Q: The target is a DUF4242 domain-containing protein from Rhodobacterales, sequence: MKYAVYTKWVWPNGVPSAEEMQARHRAVKSKTKAENILWWQIDENTHQSLIVYPSEDAAIEEMAQRDAMRKETIDETGHKMVEETKGPFLSIMADV
The binder is a nanobody, which starts as: EVQLVESGGGLVQAGGSLRLSCVASGIKFHYHAHAWYRQPPGNERDWVATIYFRLTSIADSVKGRFTVSRDNAKNTLYLQMNSLEPEDTATYYCWDPRYNIWGQGTLVTVSS

Folding the sequences together gives this model.
């Protein structure tokens, strides 16, 4: 069963540009266990993320690596996670 | 003033190798995303490789032959190009998306 991880992030100095976020996506794409990662902007200082994993186990395995990266990047940029929720998907339209 | 300067291009025979360098000044690479692009003669600029933190991604057309790396102490981004083919002939550019800044480019010519 596919697994969702939602996060919300606040950036004291503003959400990075779309170009910068796309470059980050390109770097992550080859290494991630996720089937998809979506980042969207709420306002000048806030973005949200949804990650689609093929299973809860894939999510658990990758989250340890993501936590290490988050610690280093958060120290440099000052951005912080303000929400996190996760659980199995009930349905994904592309799979039906 | 932020500047990116590429070097290491030149003429090389097919099957050969080159390492390109991109030296940044006025900024630090650190954990930020950076990329290599290339522009073949008469064509659009194509993505080649990206590095973000310790993660790298390589375009399918050069996967297994090219690698990207970064030396933060030297503030330098590298592109190692192996098993070069004539189709790899292009001007190679370094890009910093934070400032949307490109280097001047370094020409790589691969002869058959």
């Amino acid at each position: 069963m596919k697994y969702a991880v939602y996060t919300k992030w606040v950036w004291p100095n503003g959400v990075p540009s779309a170009e910068e976020m796309q470059a980050r996506h390109r770097a992550v794409k080859s290494k991630t266990k996720a089937e998809n990662i979506l980042w969207w902007q709420i306002d000048e200082n806030t973005h949200q993320s949804l990650i689609v994993y093929p299973s809860e186990d894939a999510a658990i395995e990758e989250m340890a690596q993501r936590d290490a990266m988050r610690k280093e990047t958060i120290d440099e940029t000052g951005h912080k996670m303000v929400e996190e929720t996760k659980g199995p998907f009930l349905s994904i339209m592309a799979d039906v | 003033e932020v500047q990116l300067v590429e070097s290491g291009g030149g003429l090389v025979q097919a099957g050969g190798s080159l390492r390109l360098s991109c030296v940044a000044s006025g900024i630090k690479f650190h954990y930020h995303a950076h990329a290599w692009y290339r522009q073949p003669p008469g064509n659009e600029r194509d993505w080649v490789a990206t590095i973000y933190f310790r993660l790298t991604s390589i375009a399918d057309s050069v996967k297994g032959r090219f690698t990207v790396s970064r030396d933060n102490a030297k503030n330098t981004l590298y592109l190692q190009m192996n098993s070069l083919e004539p189709e790899d002939t292009a001007t190679y550019y370094c890009w910093d998306p934070r400032y949307n800044i490109w280097g001047q480019g370094t020409l790589v010519t691969v002869s058959s």
Every structure and every binding change here comes from a prediction model's confidence in the interface; nothing was measured at a bench. Residues are numbered in order along each chain. The first round pairs Y31L and H32Y, neighbors in the binder's CDR1. Tyr31 only grazes the target's Glu72 and Glu76, while His32 hydrogen-bonds to Glu76. Relative to the running best, here the starting design, is the double variant predicted to be a tighter or a looser binder?

A: Neither; predicted affinity matches the reference, and the starting design stays. Leu31 now rests against Glu76 and Tyr32 against Thr77. The lost His32 hydrogen bond may be offset by these contacts, along with new backbone hydrogen bonds from the binder's Ala33 and Pro97 to Glu20 and Ser17.

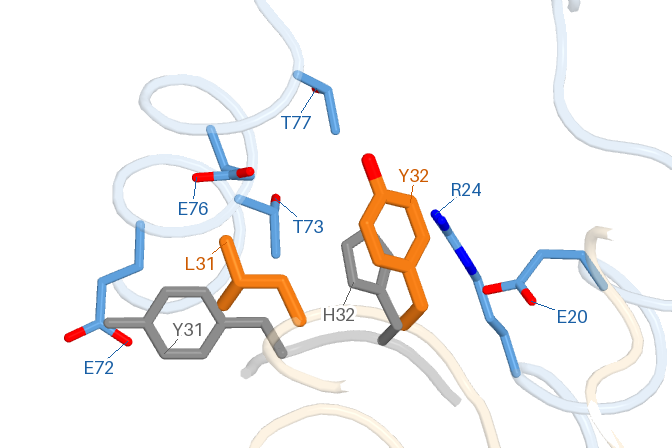
Y31L and H32Y in close-up, old side chains gray, new ones orange, and target residues blue, including Glu72, Glu76 and Thr77. In every panel, a dashed line is a polar contact in that particular model; the discussion ignores those that don't recur across predictions.

Q: The next round keeps Y31L but joins it to L55F in CDR2. Leu55 sits among the target's Ala27, Val28, Lys31 and Met69. After these replacements, is the binder predicted to bind more or less avidly?

A: Apparently neither; predicted binding looks unchanged, and the starting design remains the running best. Phe55 still meets Ala27, Val28 and Met69 but leaves Lys31. One greasy side chain has replaced another, which probably explains the small effect.

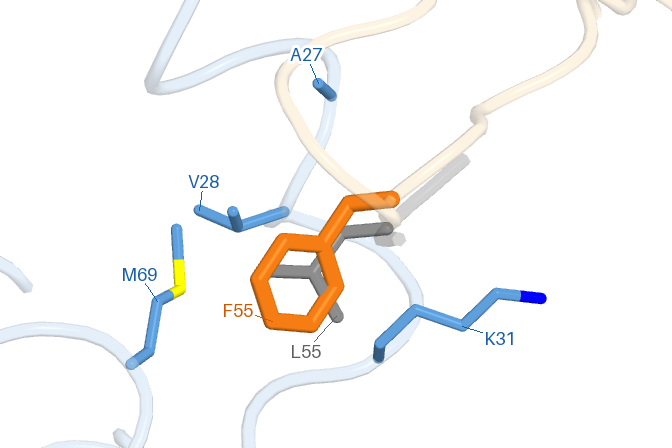
L55F in close-up, with target residues Ala27, Val28, Lys31 and Met69.

Q: Y52W is a single replacement in CDR2. Tyr52 hydrogen-bonds to the target's Arg24 and also lies against Arg24 and Ala27. Rate it as positive, negative or null for predicted affinity.

A: Positive, most likely, and Y52W joins the running best. Trp52 gives up the hydrogen bond but covers Arg24, Val28 and Met69. Its larger aromatic surface probably more than repays the loss.

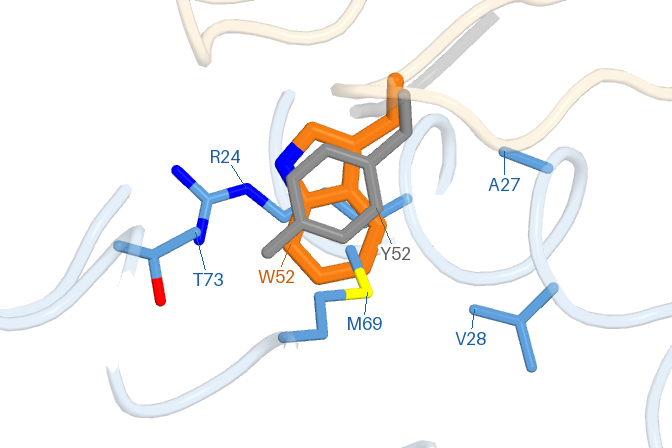
Y52W in close-up, with target residues including Arg24, Ala27, Val28 and Met69.

Q: P97S and R98S come together in CDR3. Pro97 rests on the target's Glu19, Glu20 and Ala23; Arg98 has only loose contact with Ser17 and Glu20. Does the pair bring about stronger predicted binding than that of the running best?

A: No; predicted binding matches the reference, so neither replacement is kept. Ser97 touches only Glu20, but Ser98 hydrogen-bonds to that same residue. The new polar contact may make up for the lost proline surface.

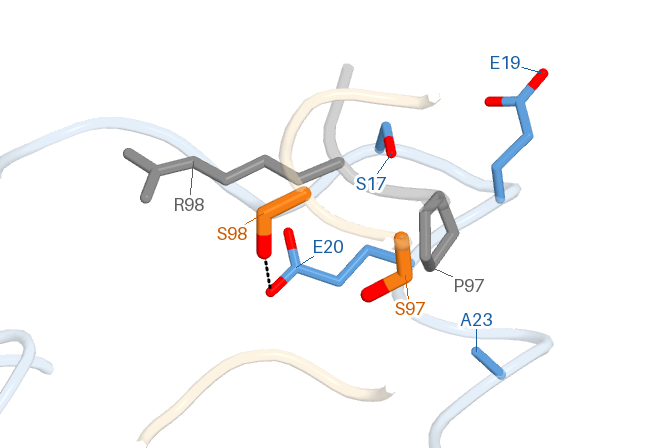
P97S and R98S in close-up, with target residues Ser17, Glu19, Glu20 and Ala23.

Q: R54G and L55I are adjacent replacements in CDR2. Arg54 forms a salt bridge with the target's Glu72, and Leu55 fills in against Ala27, Val28 and Met69. Relative to the running best, is this variant predicted to be tighter or looser?

A: Looser, by the prediction, and the running best is unchanged. Neither new side chain is placed reliably, so their contacts are unknown. Glycine has no side chain with which to reach Glu72, a likely part of the problem, but the pair can't be separated.

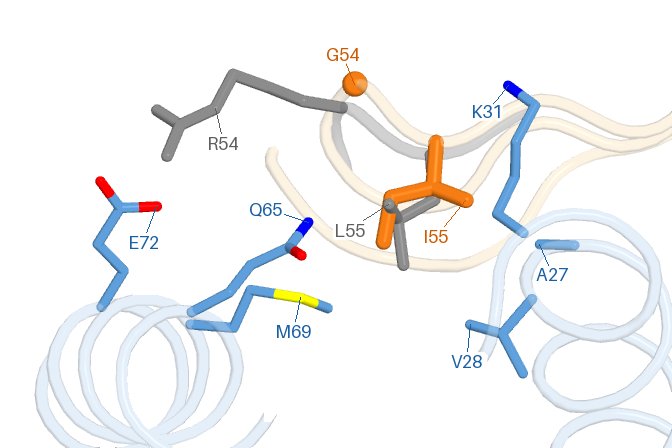
R54G and L55I in close-up, with target residues including Ala27, Val28, Met69 and Glu72.

Q: H32Y returns, this time with R98Q in CDR3. In the running best, His32 lightly brushes the target's Glu20 and Arg24, and Arg98 lightly brushes Ser17 and Glu20. After the two replacements, is the binder predicted to bind more or less avidly?

A: More avidly, it seems, and both are carried forward. Tyr32 settles against Glu20. Gln98 reaches Pro16 and Glu20 and hydrogen-bonds to both the side chain and the backbone of Ser17. A polar, uncharged side chain appears to suit this loop, though the gain belongs to the pair.

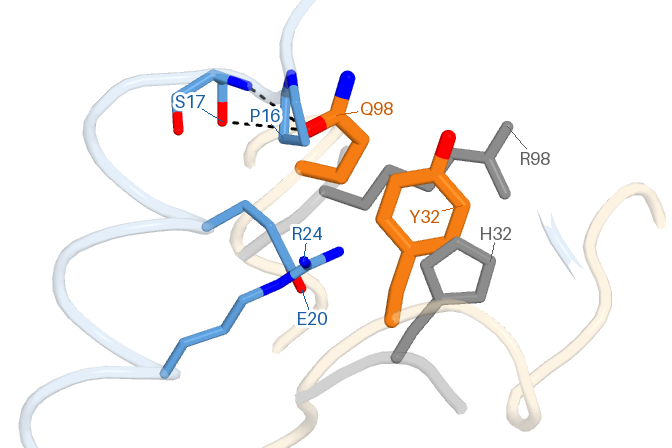
H32Y and R98Q in close-up, with target residues Pro16, Ser17, Glu20 and Arg24.

Q: Y32I in CDR1 is combined with R54S in CDR2. Tyr32 lies against the target's Glu20, and Arg54 holds its salt bridge with Glu72. Rate the pair as positive, negative or null for predicted affinity.

A: Negative, most likely, so the running best stands. Ile32 keeps the Glu20 contact, whereas Ser54 has no lasting contact with the target. Serine is probably too short to replace arginine's reach, but the test doesn't isolate it.

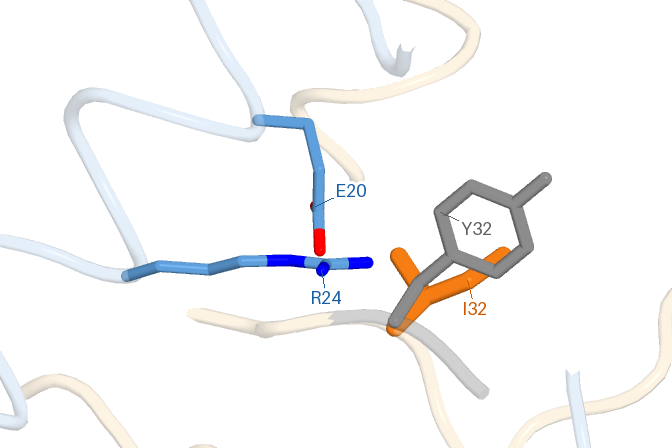
Y32I in close-up, with target residues Glu20 and Arg24.

Q: Y32E is paired with L55A. Tyr32 touches the target's Glu20; Leu55 covers Ala27, Val28 and Met69. Does this bring about stronger predicted binding than that of the running best?

A: No; predicted binding matches the reference, and the running best is kept. Glu32 still touches Glu20, while Ala55 reaches only Ala27. The contacts don't fully explain the tie, though the binder's Tyr31 and Thr50 pick up Thr73 and Ala27.

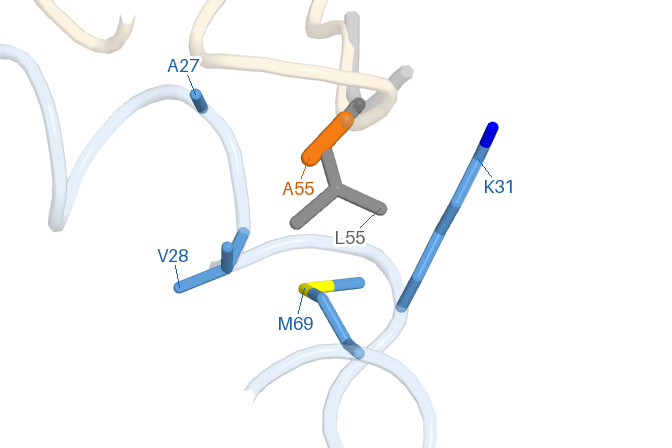
L55A in close-up, with target residues Ala27, Val28, Lys31 and Met69.

Q: T56K in CDR2 accompanies P97T in CDR3. Thr56 has slight contact with the target's Ala27 and Ser30. Pro97 meets Glu19, Glu20 and Ala23, and its backbone hydrogen-bonds to Ser17. Relative to the running best, is the variant predicted to be tighter or looser?

A: Looser, and by a large margin in the prediction; neither replacement is kept. The model can't place either new side chain with confidence, so the contacts offer no explanation and the blame can't be divided.

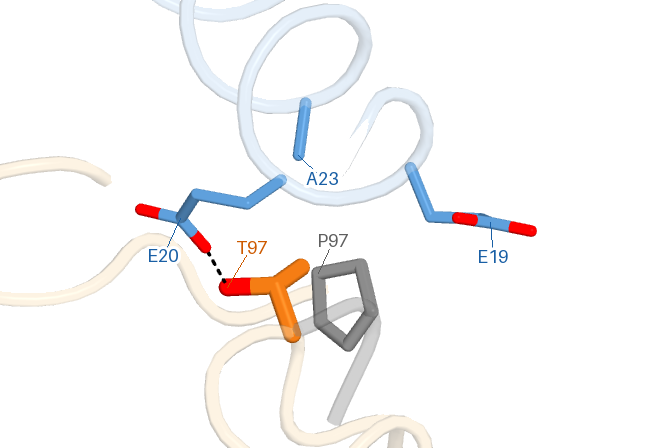
P97T in close-up, with target residues Glu19, Glu20 and Ala23.

Q: Y31A in CDR1 is joined by S57A in CDR2. Tyr31 touches the target's Glu76 and Thr77, with a backbone hydrogen bond to Arg24. The side chain of Ser57 hydrogen-bonds to the backbone of Arg26. After these replacements, is the binder predicted to bind more or less avidly?

A: More avidly, it seems, and both enter the running best. Ala31 stays against Glu76, its backbone now hydrogen-bonding to Glu76 as well as Arg24. Ala57 has only faint contact with Arg26 and Ala27. Alanine's small size may let the CDR1 backbone do more of the work, but which replacement matters is unresolved.

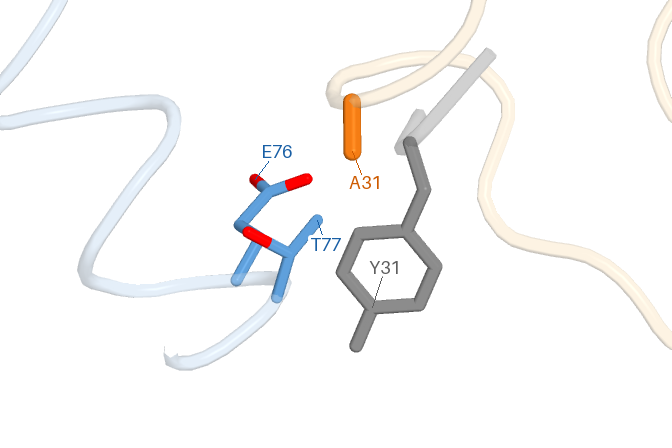
Y31A in close-up, with target residues Glu76 and Thr77.

Q: R54Y and L55F change two neighbors in CDR2. Arg54 pairs with the target's Glu72, and Leu55 covers Ala27, Val28, Lys31 and Met69. Rate the pair as positive, negative or null for predicted affinity.

A: Null, most likely, and the running best holds. Tyr54 merely skims Gln65, but Phe55 keeps all four of leucine's contacts. That preserved greasy patch may be what holds binding level.

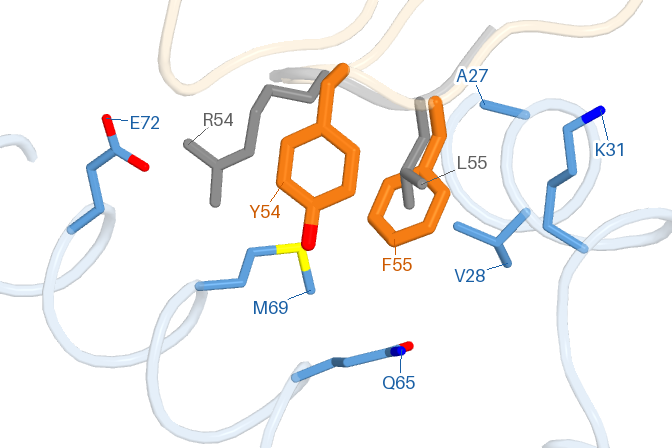
R54Y and L55F in close-up, with target residues including Gln65, Met69, Glu72, Ala27 and Val28.

Q: K28R and Y32N both fall in CDR1. Lys28 has no lasting contact with the target, and Tyr32 touches Glu20 and Thr77. Does the pair bring about stronger predicted binding than that of the running best?

A: No; predicted binding matches the reference, so the pair is set aside. Arg28 also finds no lasting contact. Asn32 leaves Thr77 but stays by Glu20 and hydrogen-bonds to Arg24, a polar contact that may compensate for its smaller size.

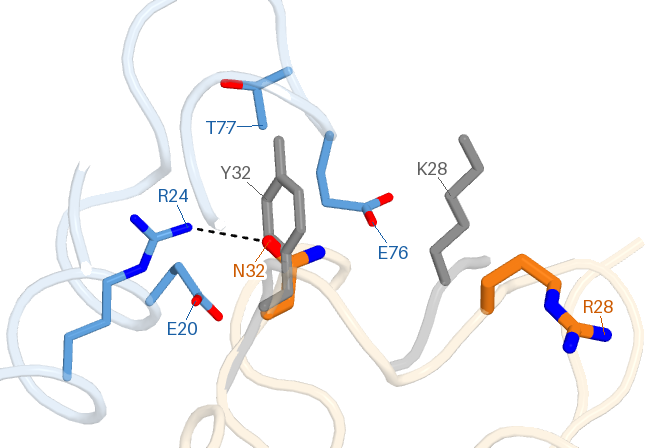
K28R and Y32N in close-up, with target residues Glu20, Arg24, Glu76 and Thr77.

Q: H30R in CDR1 is made with F53L in CDR2. His30 rests against the target's Glu76; Phe53 touches Met69, Glu72 and Thr73. Relative to the running best, is the variant predicted to be tighter or looser?

A: Tighter, by the prediction, and both become part of the running best. Arg30 forms a salt bridge with Asp75, its side chain hydrogen-bonds to the backbone of Glu72, and its own backbone hydrogen-bonds to Glu76. Leu53 keeps only Met69. Arginine's positive charge plausibly suits this acidic stretch, though F53L came with it.

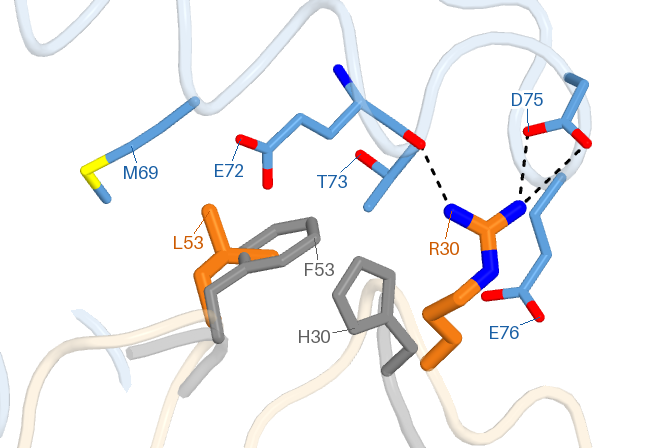
H30R and F53L in close-up, with target residues Met69, Glu72, Thr73, Asp75 and Glu76.

Q: R30T and A33L are both CDR1 replacements. Arg30 has the contacts just described with the target's Glu72, Asp75 and Glu76. Ala33 sits on Ala23, and its backbone hydrogen-bonds to Glu20. After the pair, is the binder predicted to bind more or less avidly?

A: Far less avidly, it seems, and the running best is retained. Thr30 has no lasting contact with the target, while Leu33 touches Ala23 and Arg24. Threonine lacks the charge for a salt bridge to Asp75, a likely contributor, but the bulkier Leu33 could also be at fault.

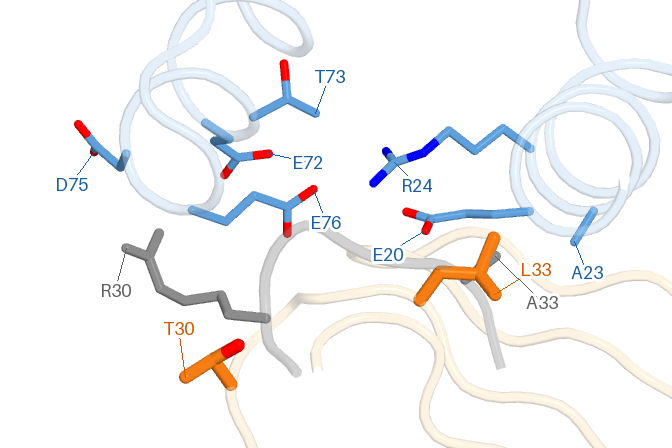
R30T and A33L in close-up, with target residues including Glu20, Ala23, Glu72, Asp75 and Glu76.

Q: R54Y is now tried alone. Arg54 still forms its salt bridge with the target's Glu72. Rate it as positive, negative or null for predicted affinity.

A: Null, most likely, and arginine stays in the running best. Tyr54 trades the salt bridge for contact with Met69. A large side chain that finds another partner can apparently stand in for the charge here.

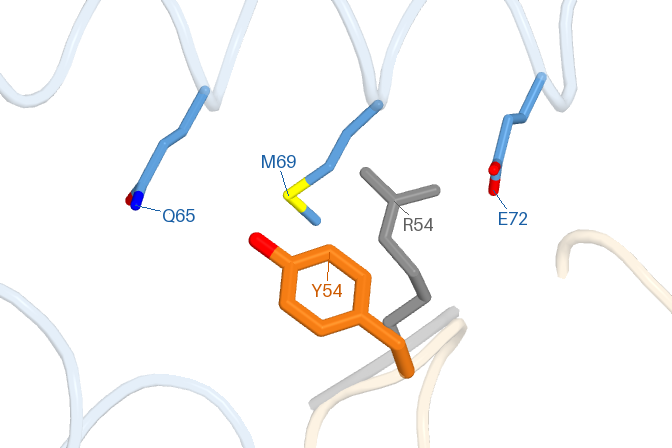
R54Y in close-up, with target residues Gln65, Met69 and Glu72.

Q: K28N in CDR1 is combined with W52E in CDR2. Lys28 now lies against the target's Glu76, and Trp52 covers Arg24 and Val28. Does the pair bring about stronger predicted binding than that of the running best?

A: No, predicted binding weakens greatly, and both are dropped. Neither new side chain has a dependable position. Losing tryptophan's broad aromatic surface is a probable cause, but K28N can't be cleared.

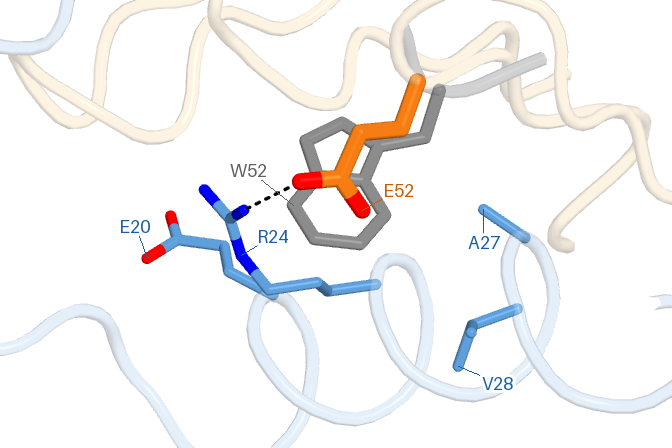
W52E in close-up, with target residues Glu20, Arg24, Ala27 and Val28.

Q: L53M and R54K sit side by side in CDR2. Leu53 touches the target's Met69, and Arg54 pairs with Glu72. Relative to the running best, is the variant predicted to be tighter or looser?

A: Neither; predicted affinity matches the reference, and the running best remains. Met53 touches Met69, Glu72 and Thr73, while Lys54 has only marginal contact with Glu72. Both replacements are conservative in character, which fits the small effect.

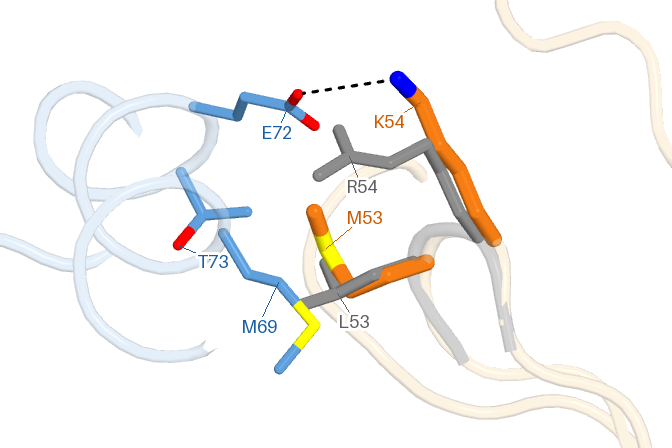
L53M and R54K in close-up, with target residues Met69, Glu72 and Thr73.

Q: A31H in CDR1 goes with Q98L in CDR3. Ala31 touches the target's Thr73 and Glu76, with a backbone hydrogen bond to Glu76. Gln98 touches Pro16 and Glu20 and hydrogen-bonds to Ser17. After these replacements, is the binder predicted to bind more or less avidly?

A: Far less avidly, it seems, so neither is kept. His31 hydrogen-bonds to Glu76 and touches Thr77, but nearby Arg30 loses its links to Glu72 and Asp75. Leu98 keeps Pro16 and Glu20 yet, being nonpolar, can't hydrogen-bond to Ser17. Either loss may matter.

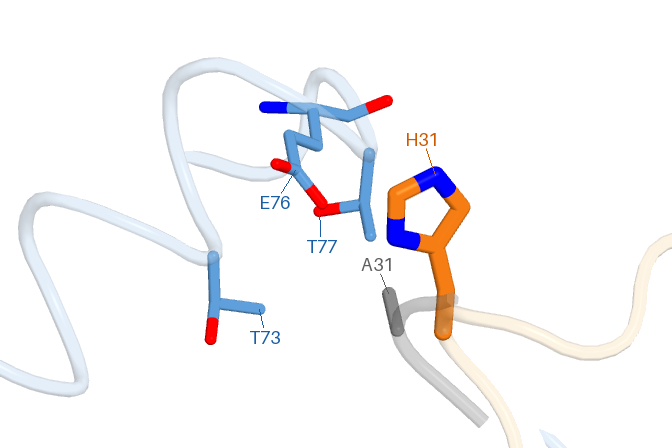
A31H in close-up, with target residues Thr73, Glu76 and Thr77.

Q: L53F in CDR2 is paired with Q98Y in CDR3. Leu53 touches the target's Met69, and Gln98 has its contacts with Pro16, Ser17 and Glu20. Rate the pair as positive, negative or null for predicted affinity.

A: Strongly negative, most likely, and the running best is untouched. Phe53 adds Glu72 and Thr73, but Tyr98 scarcely meets Glu20 and loses Ser17. Arg30 again loses Glu72 and Asp75. The bulkier Tyr98 may fit this loop poorly, though the pair leaves that open.

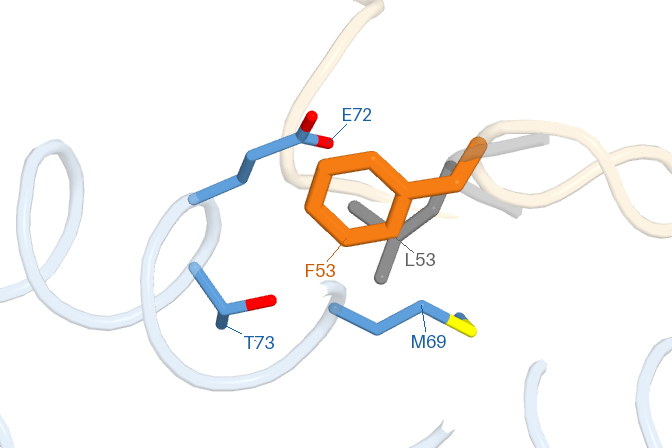
L53F in close-up, with target residues Met69, Glu72 and Thr73.

Q: Which design is the overall best, and how does it compare with the start?

A: It is the one carrying H30R, Y31A, H32Y, Y52W, F53L, S57A and R98Q, and it is predicted to bind far better than the starting design. Its sequence: EVQLVESGGGLVQAGGSLRLSCVASGIKFRAYAHAWYRQPPGNERDWVATIWLRLTAIADSVKGRFTVSRDNAKNTLYLQMNSLEPEDTATYYCWDPQYNIWGQGTLVTVSS

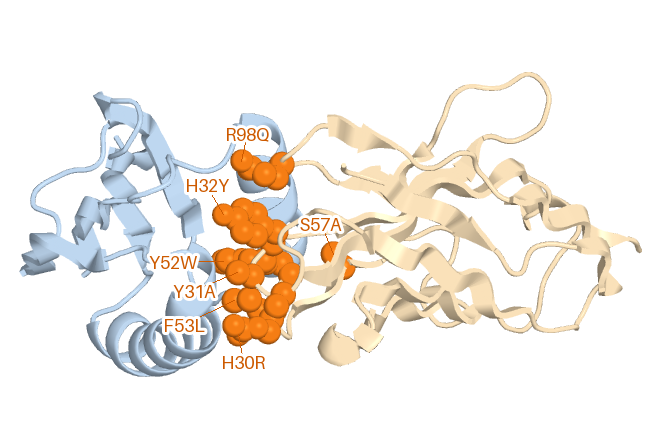
The whole final complex, target pale blue and binder pale orange, with the side chains that differ from the start as orange spheres.

Q: What does this target want from a binder?

A: The predictions favor a broad aromatic side chain at position 52, over the target's Arg24 and Val28; Y52W is the clearest gain because it was tested alone. They also favor arginine at 30, facing the acidic Glu72, Asp75 and Glu76, and glutamine at 98, hydrogen-bonding to Ser17. Those two gains, and the losses when the residues were replaced, all came in pairs, so they are less certain.

Position 31 seems best kept small, and 33 probably is too. Position 55 calls for a greasy side chain against Ala27, Val28 and Met69, with some tolerance: phenylalanine, and even alanine, passed in pairs. Leucine or methionine serves at 53. Position 54 accepts arginine, tyrosine or probably lysine, while glycine and serine appear only in weaker pairs. Position 32 is forgiving, with tyrosine a sound choice. Proline is the safer choice at 97, since serine was tolerated in one pair but threonine appeared in a poor one.

What to avoid, then, is glutamate at 52, loss of the charge at 30, and leucine or tyrosine at 98, remembering that each was judged alongside another replacement.